# Designing a minibinder against an ACT domain

The target, an ACT domain-containing protein from Dactylosporangium (possibly a single domain of it): MSLRHVIVQLPDRPGSLGQVTTLLGRLGVDIWQMRVLSRDGTVATDEFTVSVPGVVIDRSLPGLLEEIQGVRVLEMWSVDTAAEIAGAIV

The starting binder, 90 residues long: MKETTVTFTVGGITFTLTITEDDDDISAELESDHPDLGHFEITPEEDEDSPKAELTVPFKNVPNELQGILGNAVQEIADAIDDVVAARRQ

Co-folded model of the target and the binder:
């Protein structure tokens, strides 16, 4: 199990965000928190803090997300401090 | 202090969003009629250089099969908060 921050761009329209969070649920990726960073009517940018269930999913996650039309993973990095983990809960 | 209530349905689940405004701040709470979805505090953050607020939505403890529904709910939440932010700036 690995904790990750993932920044994703997706179409700014109804259903796009639900496609992403549905895929994450299907993969067993547990979303701890989501931040809506920007949305301009064409493109939305969101950050997810997620718990990834294993190395295979962790390695594959950007590619799997980008299979959704219009979705691009901009960054993905580790959550690696006790303070960050505690903050995501409160 | 002004309170706006928005009700919407996603995936057969009824959500109630309560947006509270005062002179300096916006806050929001999301409730639903599903027993496995508690209530959520949503934290809008306004930036004078951005036309829309950033939002933080906690997903912790949401069952993975409901993540898609909550992702679509976030879209409704963002739309409602955007309307409130726009009205405040007029």
């Amino acid at each position: 199990m690995s904790l990750r921050h993932v920044i994703v761009q997706l179409p700014d329209r109804p259903g796009s965000l639900g496609q992403v969070t549905t895929l994450l649920g299907r993969l067993g990726v547990d979303i701890w928190q989501m931040r809506v960073l920007s949305r301009d009517g064409t493109v939305a940018t969101d950050e997810f803090t997620v718990s990834v269930p294993g190395v295979v999913i962790d390695r594959s996650l950007p590619g799997l997300l980008e299979e959704i039309q219009g979705v691009r993973v901009l960054e993905m990095w580790s959550v690696d401090t006790a303070a960050e983990i505690a903050g995501a809960i409160v | 202090m002004k309170e706006t209530t928005v009700t919407f349905t996603v995936g057969g689940i009824t959500f109630t969003l309560t947006i509270t405004e005062d002179d300096d701040d916006i806050s929001a709470e999301l409730e639903s009629d599903h027993p496995d979805l508690g209530h959520f505090e949503i934290t809008p953050e306004e930036d004078e250089d951005s036309p829309k607020a950033e939002l933080t939505v906690p997903f912790k403890n949401v069952p993975n099969e409901l993540q898609g529904i909550l992702g679509n709910a976030v879209q409704e939440i963002a739309d409602a908060i955007d309307d409130v932010v726009a009205a405040r700036r007029q």

The site combines an exposed strand with a neighboring helix. The binder's fifth strand and the loop after it pair with the target backbone at W32, M34 and V36. The binder's helix lies against target L17, T21, G25 and I31, and reaches target R39 farther along.

All structures and changes in binding here come from computation, and none has been measured. Each variant makes substitutions in the incumbent, the best binder so far.

## The paired strand and the helix beside it

What happens with A53S/V57A/K60R, in and around the binder's fifth strand?

Computed binding goes down, so the starting design stays. A57 and R60 preserve the backbone hydrogen bonds to target M34 and W32, but S53 lacks the one A53 makes to target R39. That loss may contribute, though the three substitutions cannot be separated.

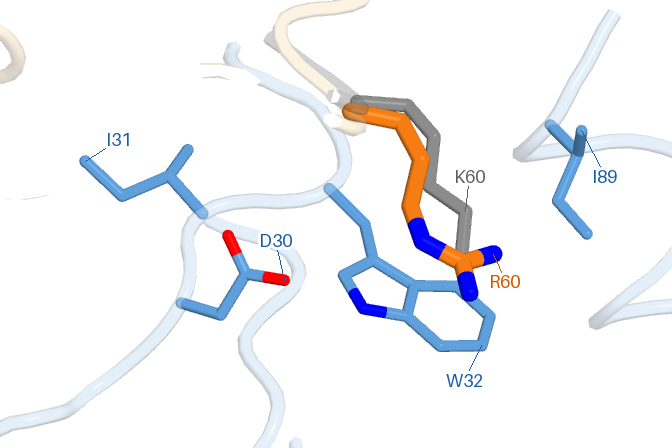
K60→R, with the old side chain gray, the new one orange, and target D30, I31, W32 and I89 blue. Only one of the repeated predictions is pictured each time, with dashes for its possible hydrogen bonds; the text goes by what most predictions agree on, which may be fewer bonds.

How does Q67→Y/Q75→E, in the binder's helix, compare?

Computed binding goes up, and this variant becomes the incumbent. Y67 keeps glutamine's contacts with target T21 and I31, while also reaching target G25 and hydrogen-bonding to target D30. Where Q75 only grazes the surface, E75 rests against target P14 and L17 and hydrogen-bonds to the backbone of target G15, S16 and L17. A target helix begins there, and its free backbone NH groups should suit a carboxylate. Either substitution, or both, could supply the gain.

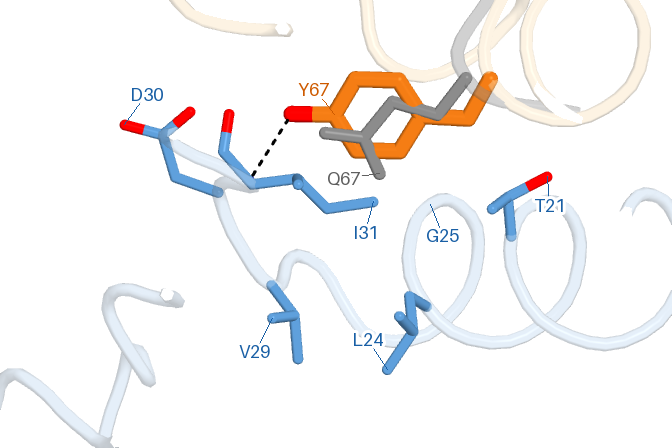
Q67→Y beside target T21, G25, D30 and I31.

What follows from E54→F/G71→I, one in the strand and one in the helix?

Computed binding goes down sharply. F54 still touches target L37 but cannot form glutamate's salt bridge to target R35. I71 meets target L17 and T21, which glycine hardly reaches, while binder F59 loses touch with that threonine. The missing charge and crowding between the helices are both plausible causes.

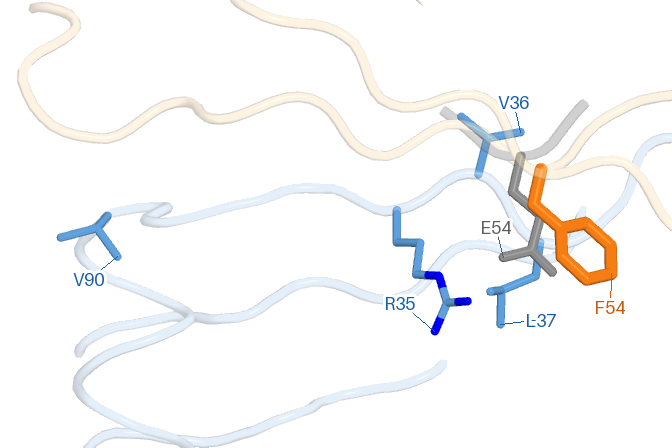
E54→F near target R35, V36 and L37.

What does E45→A/A53→L/L55→K do in the binder's sheet and an adjoining loop?

It sends computed binding down. A45 gives up a salt bridge to target R35, and position 53 remains peripheral. K55 retains leucine's backbone pairing and contact with target V36, but placing a charge beside that nonpolar side chain may carry a cost.

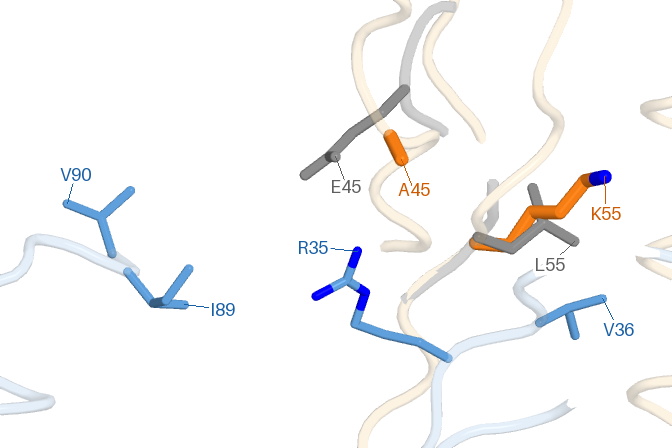
L55→K and E45→A with target R35, V36, I89 and V90.

And if two of those positions instead receive A53→T/L55→F?

Computed binding holds about level, and the incumbent stays. T53, like alanine, only brushes target V36, while F55 keeps both the backbone bond and the side-chain contact there. Position 55 appears to have room for a larger hydrophobic residue, with no evident benefit.

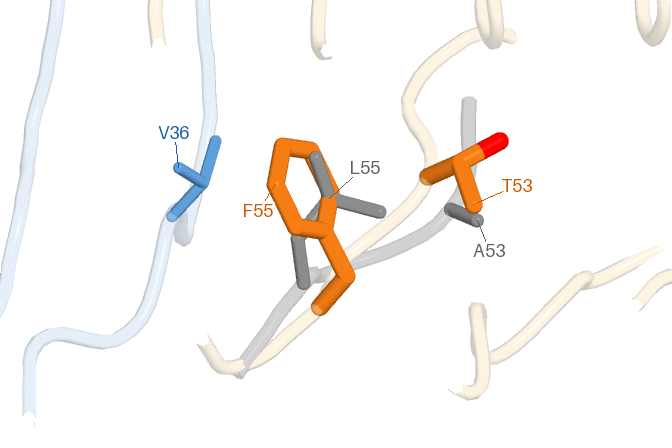
L55→F and A53→T beside target V36.

## Along the target's helix

What comes of S27→G/G71→A, in the binder's third strand and helix?

There is little change in computed binding, so neither is kept. Position 27 makes no lasting target contact in either form. The methyl group of A71 reaches target L17 and T21, but hydrogen bonds from binder Y67 to target D30 and binder N72 to target G18 disappear. Gains and losses may cancel.

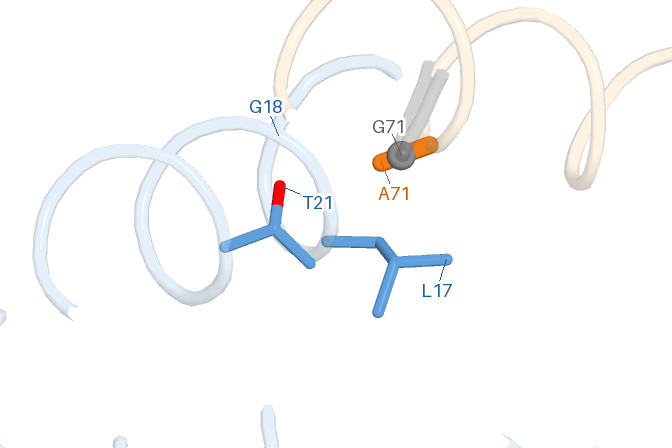
G71→A facing target L17, G18 and T21.

How does the binder fare with L55→F/V57→M/Y67→I, spanning strand and helix?

Computed binding goes down a long way. Both strand positions keep their backbone pairing. I67 still meets target T21 but loses tyrosine's contacts with target G25, D30 and I31, and binder N64 also lets go of target G25. Since F55 is tolerated in an earlier variant, losing the ring is the likeliest cause, although M57 may contribute.

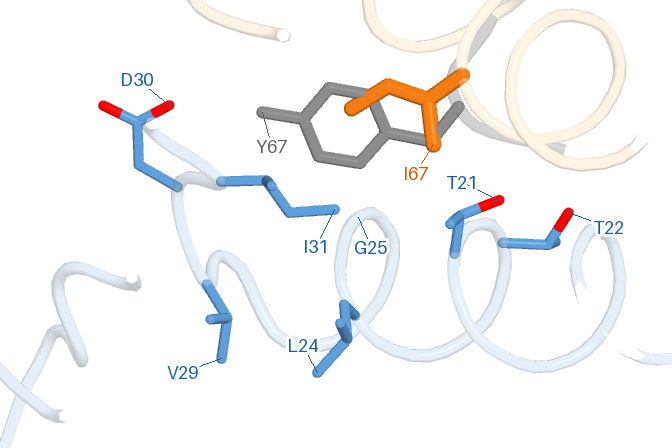
Y67→I with target T21, G25, D30 and I31.

What is the effect of G38→E/N64→K/G71→A, in a binder loop and the helix?

Computed binding goes up, and all three substitutions pass into the new incumbent. N64 hydrogen-bonds to the backbone of target G25 and V29, whereas K64 lies along target G25, G28 and D30 and forms a salt bridge with that aspartate. A71 again touches target L17 and T21, and E38 has no stable target contact. As A71 brings no gain alongside S27→G, the new charge pair is the most plausible explanation, though no variant isolates it.

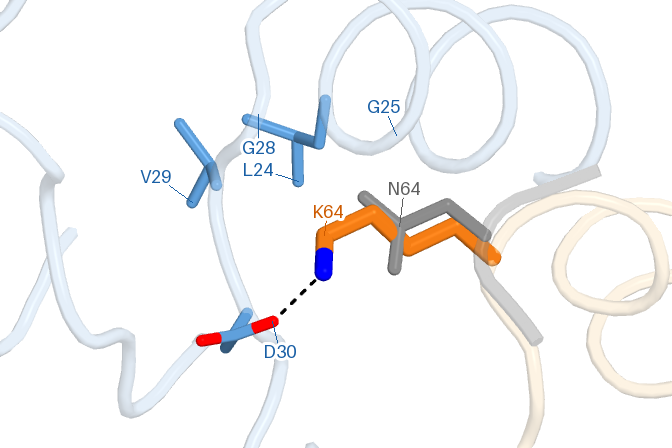
N64→K beside target G25, G28, V29 and D30.

## The target's strand and its hydrophobic flank

Where does K52→Q/V74→I/A86→V, in a binder loop and the helix, leave the design?

Computed binding stays much the same, as the incumbent keeps its place. Q52 removes a positive charge near target R39 and retains the hydrogen bond to its backbone. I74 touches target L17 and M34 just as valine does, and position 86 stays out of the interface. Elsewhere, the salt bridge from binder E45 to target R35 lapses.

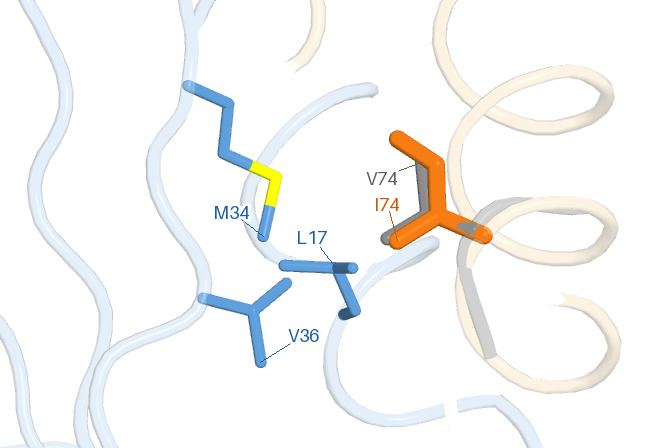
V74→I among target L17, M34 and V36.

What about E45→L/P58→A, in the binder's fourth and fifth strands?

Here computed binding goes down steeply. L45 cannot form the salt bridge to target R35, yet the previous variant loses that bridge without a net penalty. A58, like proline, only skims target W32 and Q33. The contacts do not explain so large a fall; proline's rigidity may help shape the end of the pairing strand.

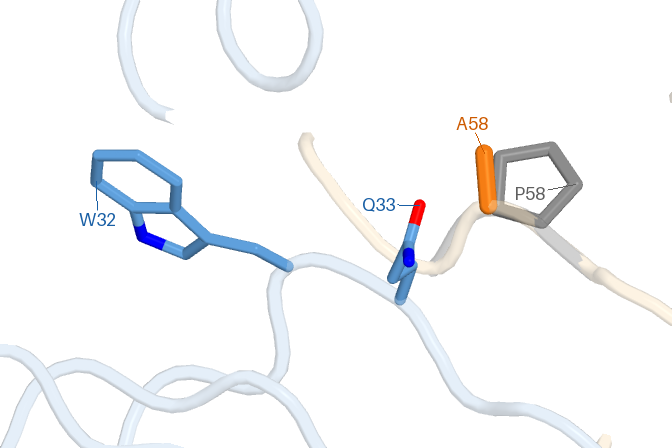
P58→A near target W32 and Q33.

How does the binder respond to E45→A/L55→A/V57→I, all in its sheet?

Its computed binding goes down. Backbone pairing survives and I57 adds contact with target M34, but A55 loses leucine's side-chain contact with target V36, and A45 loses the bridge to target R35. One reading is that position 55 needs hydrophobic bulk as well as its backbone bond.

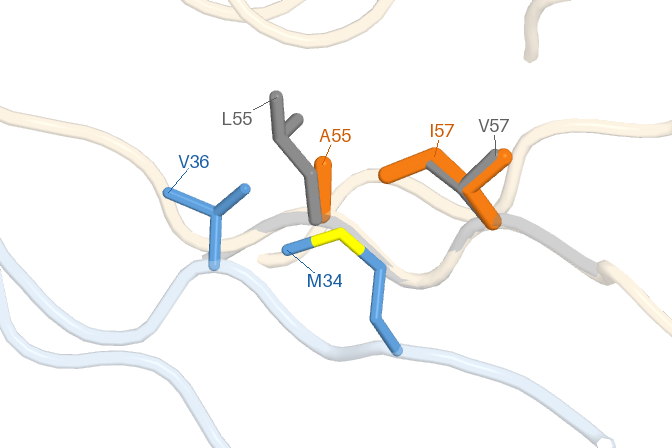
L55→A and V57→I opposite target M34 and V36.

What happens when two helix side chains grow, in L70→F/V74→I?

Computed binding is essentially unchanged, and the incumbent stands. Neither leucine nor phenylalanine at 70 engages the target consistently, and I74 repeats valine's contacts with target L17 and M34. New contacts elsewhere, with target Q33 and the backbone of target I31, bring no clear advantage.

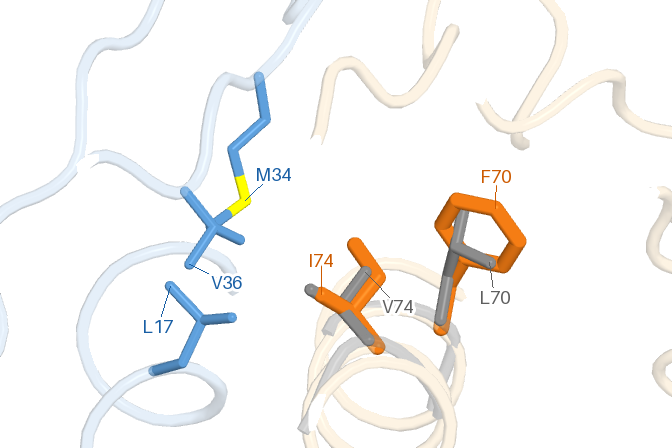
V74→I and L70→F with target L17, M34 and V36.

## The contact face of the binder's helix

What results from Y67→N/D79→V, both in the helix?

Computed binding goes down heavily. The short N67 retains contact with target T21 but loses target G25 and I31, along with tyrosine's hydrogen bonds. V79 removes aspartate's salt bridge to target R39. Both losses could matter, and their shares are unknown.

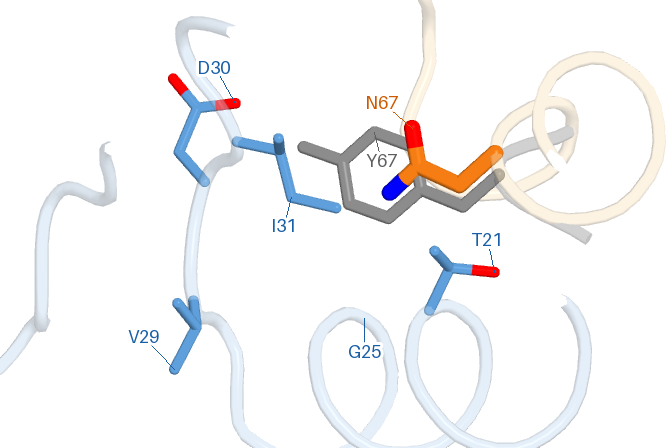
Y67→N beside target T21, G25 and I31.

How does L55→I/Y67→E/N72→Y, across strand and helix, turn out?

Computed binding goes down by a wide margin. I55 preserves the interactions with target V36, and position 72 remains marginal. E67 keeps only a contact with target I31, while binder K64 slips off target G25 and G28. Glutamate probably replaces the broad ring poorly, and its charge may be unwelcome near target D30.

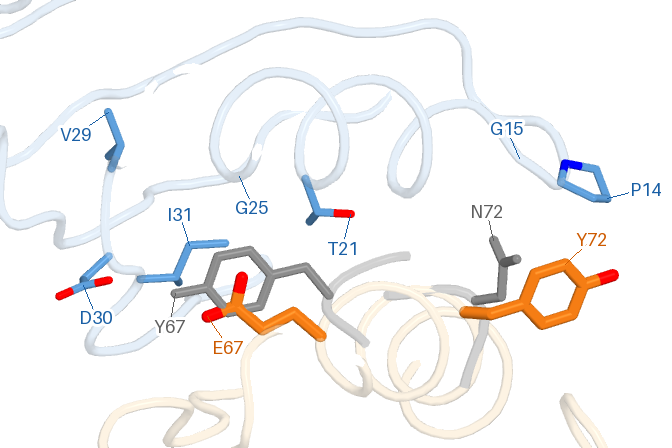
Y67→E and N72→Y with target P14, G15, T21, D30 and I31.

What does E45→K/K52→R/A71→G, spread over sheet, loop and helix, produce?

Computed binding scarcely moves, so the incumbent remains. R52 keeps the hydrogen bond to the backbone of target R39. G71 gives up close contact with target L17 and T21, perhaps offset as binder F59 regains target T21 and binder N72 bonds to target G18 again. K45 loses the salt bridge to target R35, further suggesting that this bridge is dispensable.

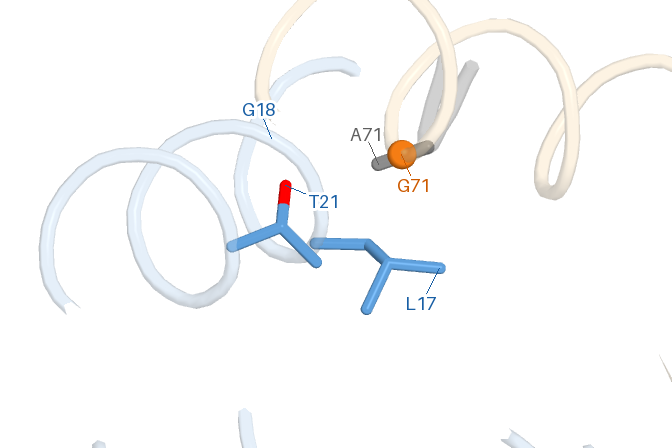
A71→G facing target L17, G18 and T21.

And with a second helix substitution in the set, as E45→K/A71→G/V74→T?

Again computed binding is about level, and nothing is carried forward. Positions 45 and 71 behave as before. T74 has nearly the shape of valine and maintains its contacts with target L17 and M34, so fit may matter more here than strict hydrophobicity.

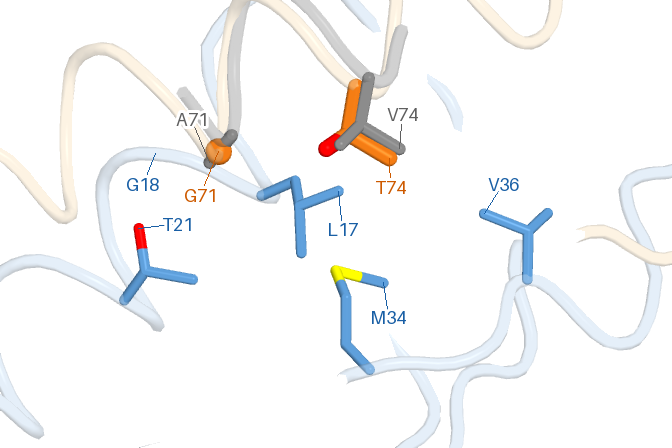
V74→T and A71→G with target L17, T21 and M34.

What happens to the helix's hold with Y67→Q/E75→D?

Computed binding goes far down. Q67 touches target I31 but loses target T21 and G25, and binder K64 again leaves target G25 and G28. D75 lacks glutamate's contacts with target P14 and L17 and its hydrogen bonds to the backbone of target G15 and L17, sitting instead near the like charge of target D12. Aspartate may be too short to reach the start of the target helix, though the loss of tyrosine confounds the comparison.

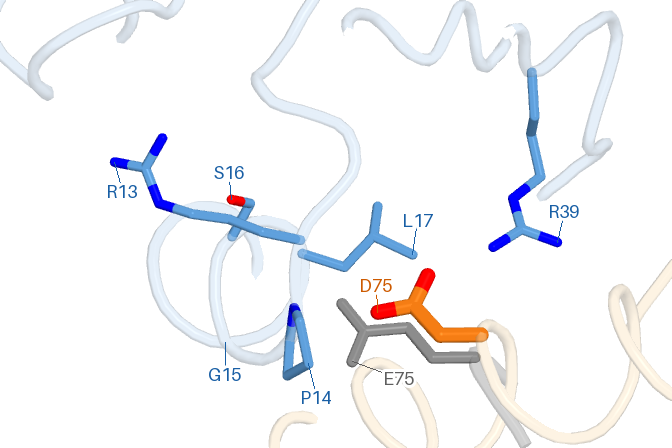
E75→D near target P14, G15, S16 and L17.

## The interface as a whole

The best design carries G38→E/N64→K/Q67→Y/G71→A/Q75→E, and its computed binding is far above that of the start.

Its sequence: MKETTVTFTVGGITFTLTITEDDDDISAELESDHPDLEHFEITPEEDEDSPKAELTVPFKNVPKELYGILANAVEEIADAIDDVVAARRQ

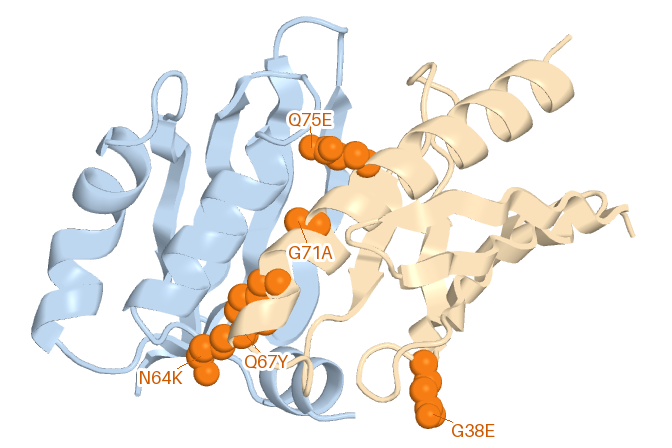
The final complex, with the target pale blue, the binder pale orange and side chains that differ from the start as orange spheres.

The predictions favor a binder that pairs with the target's exposed strand through the backbone of positions 55, 57, 59 and 60. Leucine or phenylalanine at 55 covers target V36, and F59 covers target I31 and M34. Binder E54, which pairs with target R35, is worth retaining, as are V57 and P58: every variant replacing one fares worse, though always with other substitutions present.

On the binder's helix, they favor tyrosine at 67 across target T21, G25 and I31, glutamate at 75 at the start of the target helix, and lysine at 64 beside target D30. Glycine or alanine suits 71, and valine, isoleucine or threonine suits 74. Acidic residues at 79 and 82 complement target R39.

Above all, the predictions argue against replacing Y67, since every variant that does so shows a large fall in computed binding. More tentatively, they discourage bulk at 71, a shorter acid at 75, and a charged or very small side chain at 55.